Fitting a nanobody to a helical site on an LprI domain protein

A surface that mixes oily and charged side chains poses a double problem: a binder must cover the nonpolar groups without stranding the polar ones away from water. Such is this mostly helical site on the lysozyme inhibitor LprI N-terminal domain-containing protein from Rhodobacterales. All structures and binding outcomes here are predicted rather than measured.

Target sequence: MKTIIQATGLALMLPSASWAVSTDLVGQFATCTGRLSAQMEFQWLLGDDTAERTEAERATMIALLETVTPPDRRRDALARRIEAKHAQTRLLTRATFNDNAADADWAADRAALEIGSCRALILS

Starting nanobody: QVQLQESGGGLVQAGGSLRLSCAASGSTFPLFITGWYRQAPGKQRELVAVIVDDETNYADSVKGRFTISRDNAKNTVYLQMDSLRPEDTAVYYCNAFFDDEDGKSYWGQGTQVTVSS

Numbering runs sequentially along each chain, not by an antibody scheme, and residues belong to the binder unless assigned to the target. Each candidate is built from and compared with the parent sequence, the best design so far.

1. V52H replaces a CDR2 valine that rests on target F42. For this candidate, predicted binding deteriorates sharply. The histidine meets target T89 instead, which suggests that a larger, more polar ring cannot keep the valine's nonpolar contact. The parent sequence stays.

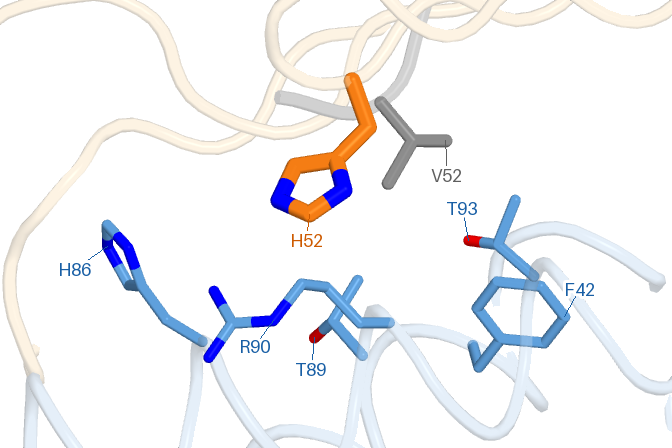
V52H, with the old side chain gray, the new one orange, and target residues including F42 and T89 blue. Here and below, any dashes link polar atoms that lie close in one sampled model; a bond that most other predictions lack is treated as absent in the text.

2. I33R, D100G and G103S come together. I33 lies against target F42 and L45, D100 has a backbone hydrogen bond with target K85, and G103 grazes target M40 and R58. With these changes, binding is expected to weaken greatly. R33 and S103 both hydrogen-bond to target E41, but the contacts of position 33 with target F42 and position 100 with target K85 disappear. The new bonds apparently cannot cover the losses.

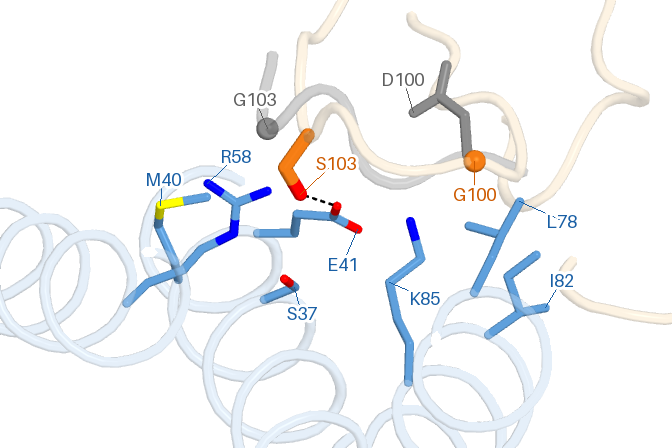
G103S and D100G near target E41, I82 and K85.

3. V52I, F97Q and G103N alter the valine on target F42, a CDR3 ring against target E41 and W44, and the glycine near target M40. The computed call is much weaker binding than the parent sequence. I52 and N103 add contacts, but Q97 loses target W44. Giving up that aromatic pairing may be costly, though its effect is not isolated.

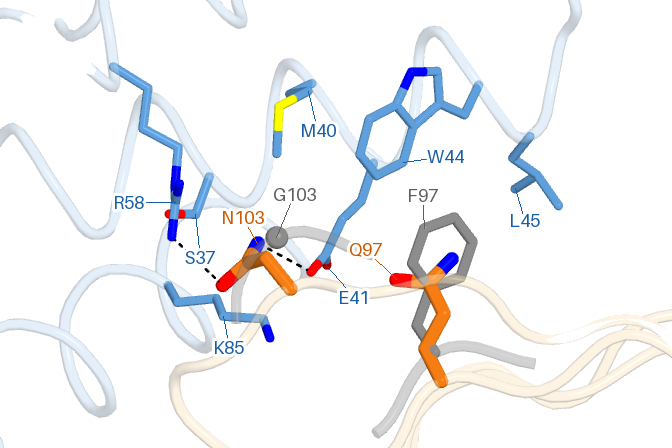
G103N and F97Q near target M40, E41 and W44.

4. N57H changes a CDR2 asparagine that leans on F97 in a target loop. Think of it as a predicted upgrade to binding. H57 keeps that contact and also reaches target T93, and its flat ring plausibly offers a better packing surface. N57H is carried forward.

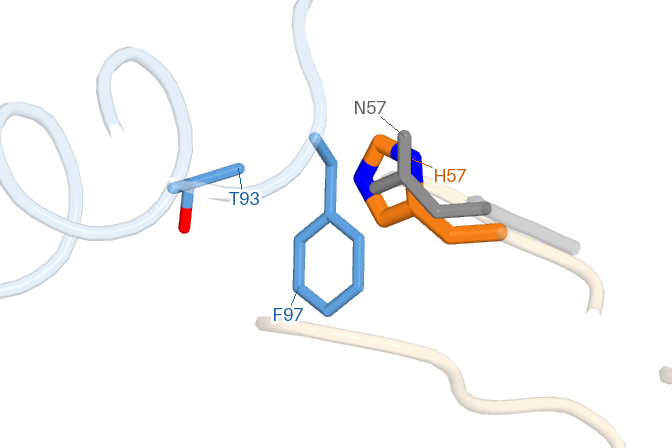
N57H beside target T93 and F97.

5. F98L changes a CDR3 residue that has a backbone hydrogen bond with target K85. The candidate is predicted to bind about equally well. The bond survives, so the ring seems dispensable. Elsewhere, E101 gains a backbone bond with target R81 and H57 slips off target T93. The parent sequence keeps F98.

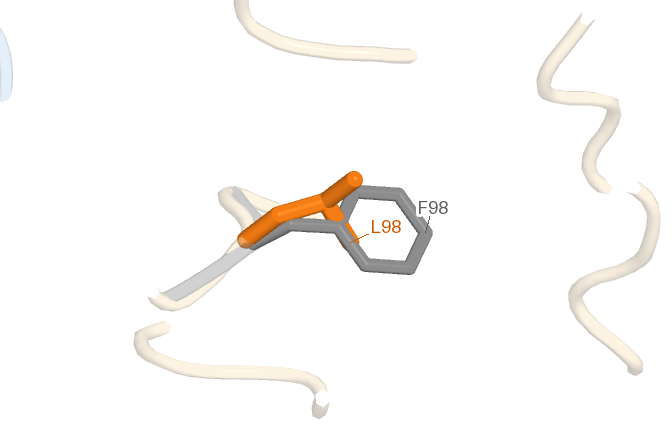
F98L, with no target residue close enough to be drawn.

6. V50Y enlarges a CDR2 valine touching target L45 and F97. The candidate shows far poorer modelled binding. Tyrosine retains both partners and adds target F42, so the contacts do not explain the result, although crowding is possible.

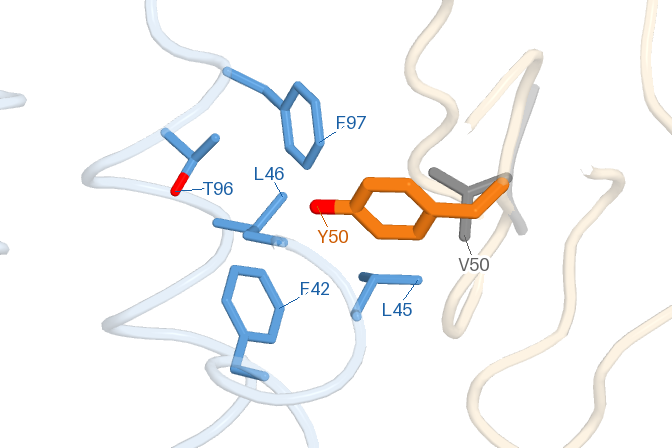
V50Y among target F42, L45 and F97.

7. E101P removes a CDR3 glutamate that forms a salt bridge with target R81, hydrogen-bonds to target S37 and R58, and lies against target L78. Predicted binding deteriorates steeply. Proline keeps only the backbone bond with target R58 and the contact with target L78. The lost charge is a likely cause, perhaps compounded by a more constrained loop.

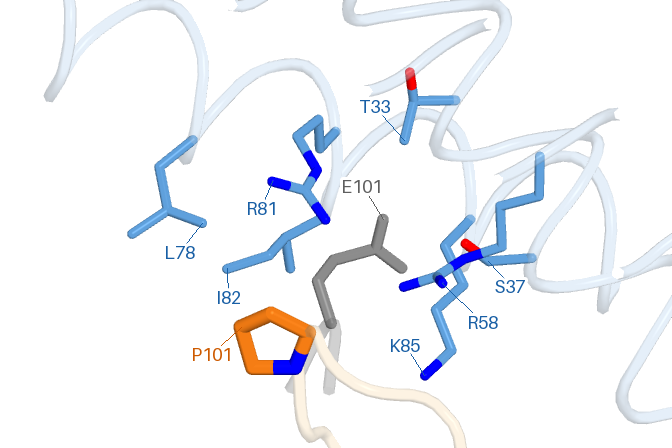
E101P near target S37, R58, L78 and R81.

8. G103A adds a methyl group where glycine skims target M40, W44 and R58. When it is applied, binding is expected to weaken. Alanine presses on target R58, perhaps taking up room without offering a polar group in return. Glycine stays in the parent sequence.

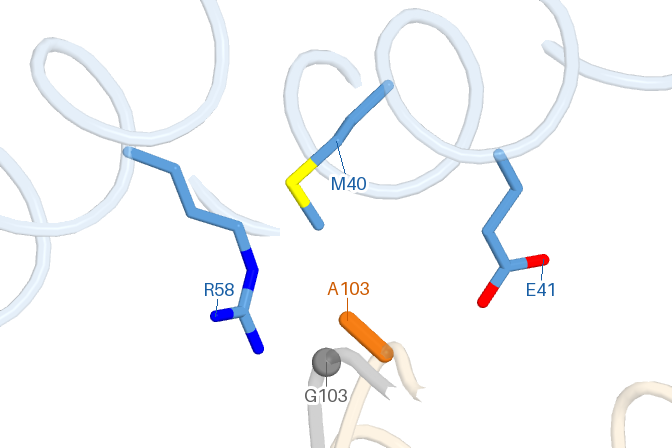
G103A beside target M40, E41 and R58.

9. D102Y, G103S and S105Q alter CDR3 residues with only glancing contacts: D102 with target R58, G103 with target M40, W44 and R58, and S105 with target W44. The computed call is improved binding. S103 hydrogen-bonds to target E41 and Q105 settles against target W44, while Y102 remains peripheral. These gains may outweigh the lost bonds from F98 to target K85 and from E101 to target S37. All three changes are carried forward.

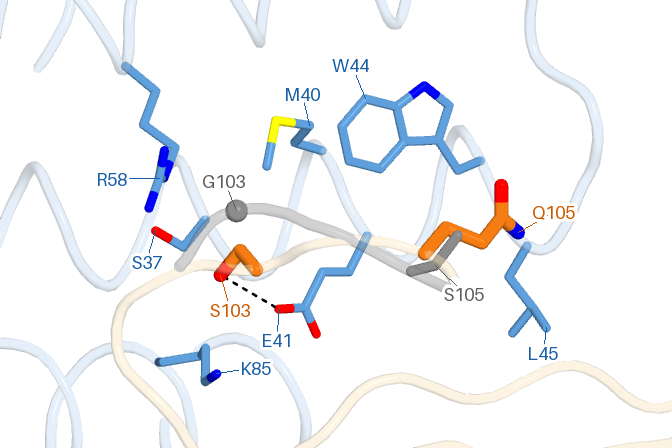
G103S and S105Q near target E41, W44 and R58.

10. I33V, F97I and S103Y change the isoleucine on target F42 and L45, the ring on target E41 and W44, and the serine bonded to target E41. Think of the set as a large predicted downgrade. The binder cannot be placed on the target with confidence, so there are no contacts to interpret.

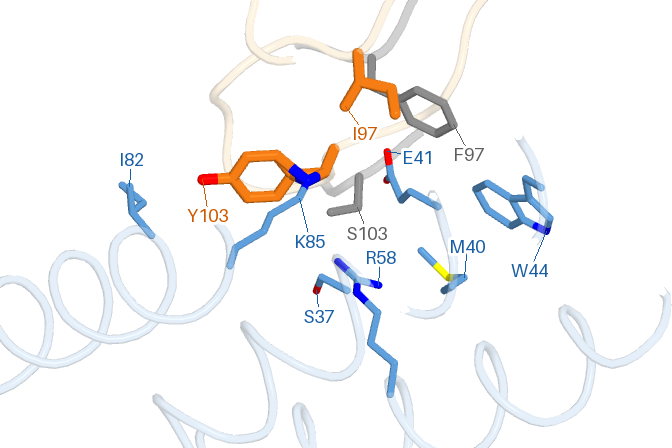
S103Y and F97I, drawn with target M40, E41 and W44.

11. F98N, D99N and S103L affect a faint contact with target K85 and hydrogen bonds to target H86 and E41, respectively. The candidate is predicted to bind much worse. N98 and N99 both bond to target K85, leaving target H86 without its bond from position 99. L103 touches many neighbours but cannot bond through its side chain to target E41. Extra packing seems a poor substitute for matched polar partners.

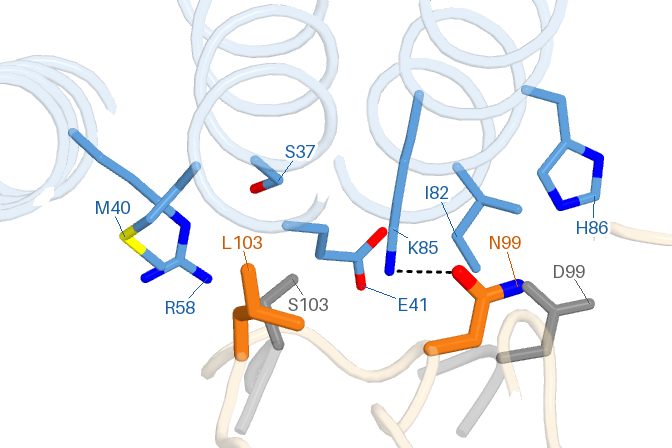
S103L and D99N near target E41, K85 and H86.

12. V50S, F97L and D100E alter the valine on target L45 and F97, the ring on target E41 and W44, and a residue sharing a backbone bond with target K85. The candidate shows far poorer computed binding. L97 keeps its partners, but S50 and E100 scarcely reach theirs, and I33 leaves target F42. A loosened nonpolar patch may contribute.

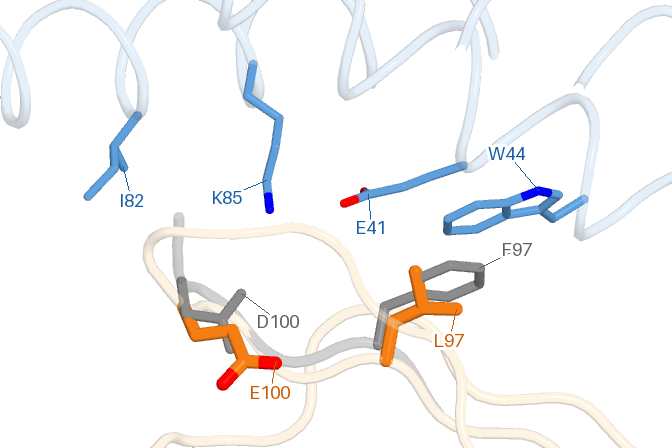
F97L and D100E near target E41, W44 and K85.

13. F32V, F97Y and Y102L replace three rings: F32 in CDR1 spans target K85, H86 and T89, F97 meets target E41 and W44, and Y102 brushes target R58. Predicted binding deteriorates greatly. Y97 holds its contacts and L102 gains a backbone bond with target R58, but V32 loses all its former partners. That makes F32V a plausible but unproven cause.

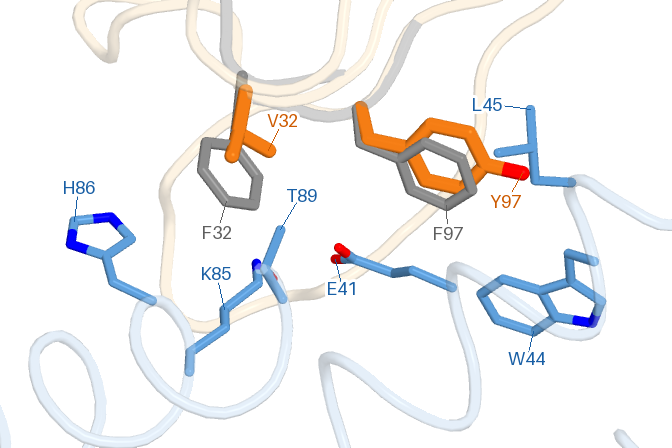
F97Y and F32V near target W44, K85, H86 and T89.

14. Y102G strips the side chain from a residue that only brushes target R58. When it is applied, binding is expected to weaken. The contacts stay the same and offer no explanation, though glycine may leave CDR3 too flexible. Y102 is kept.

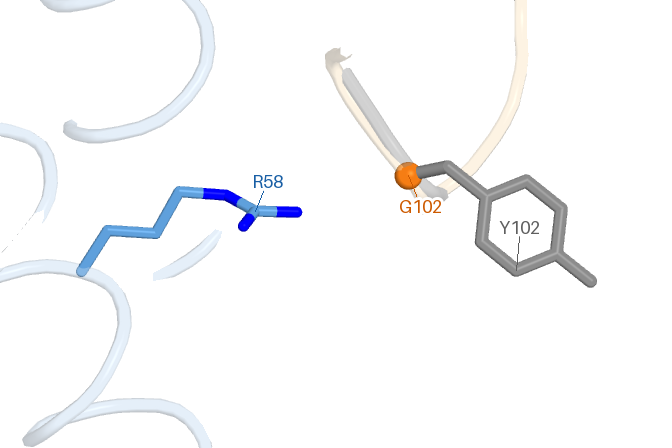
Y102G beside target R58.

15. S103G restores glycine in place of the serine bonded to target E41. The computed call is weakened binding. The hydrogen bond vanishes, leaving only faint contacts. This reversal isolates a benefit of serine, and since alanine fares worse than glycine in an earlier parent sequence, the hydroxyl is probably what helps.

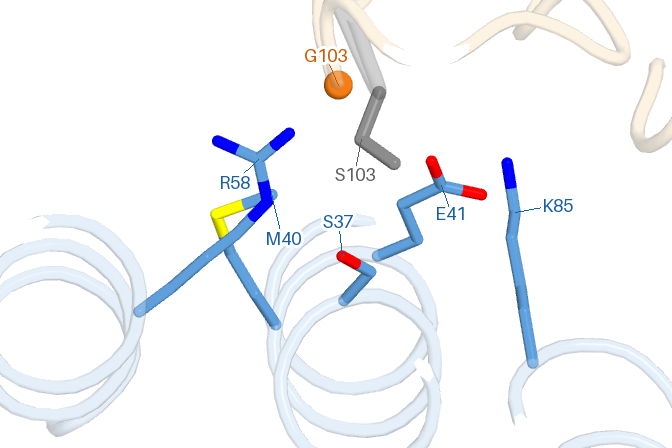
S103G near target M40, E41 and R58.

16. F32I, V52T and F97G change the ring on target K85, H86 and T89, the valine on target F42, and the ring on target E41 and W44. Think of these as a severe downgrade in predicted binding. The binder shifts, G97 loses target W44, and D99 and D100 lose their bonds, although T52 and D53 form new ones to target T93 and H86. The two rings may help hold the binder's orientation.

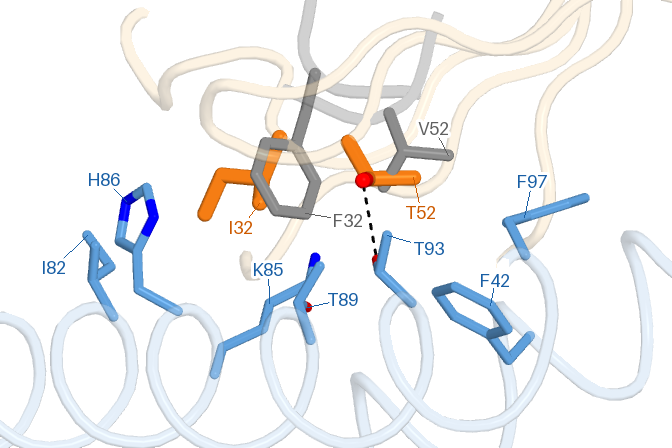
F32I and V52T near target F42, H86 and T93.

The best design overall is candidate 9, which carries N57H, D102Y, G103S and S105Q. It is predicted to bind far better than the start, with a confidently modelled interface.

Final sequence: QVQLQESGGGLVQAGGSLRLSCAASGSTFPLFITGWYRQAPGKQRELVAVIVDDETHYADSVKGRFTISRDNAKNTVYLQMDSLRPEDTAVYYCNAFFDDEYSKQYWGQGTQVTVSS

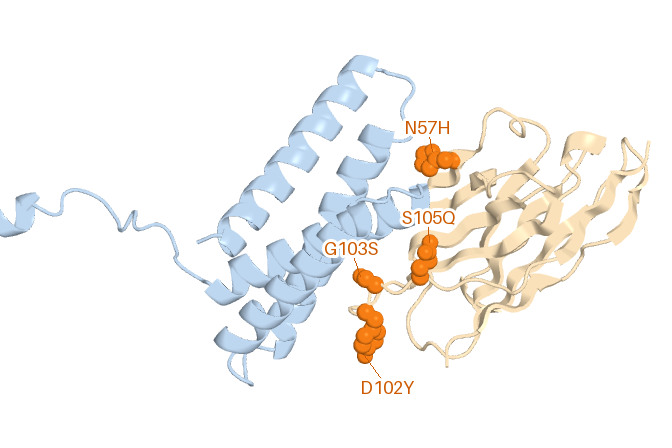
The whole final complex, with the target pale blue, the binder pale orange, and side chains that differ from the start as orange spheres.

The predictions favor compact nonpolar side chains at binder positions 33, 50 and 52, over target F42, L45 and F97, with framework Y37 and L47 also engaging target L45. They favor histidine at 57 against target F97, and keeping phenylalanine at 32, over target K85 and H86, and at 97, against target W44. The evidence for 32, 33 and 97 comes only from combined changes.

In CDR3, the favored arrangement pairs E101 with target R81, D99 with target H86, and the small hydroxyl side chain of S103 with target E41, while D100 keeps a backbone bond with target K85. Q105 adds packing on target W44, though its own contribution is untested, and position 98 tolerates leucine. The predictions argue against bulky rings at 50 or 52, proline at 101, glycine at 102, and alanine or glycine in place of serine at 103.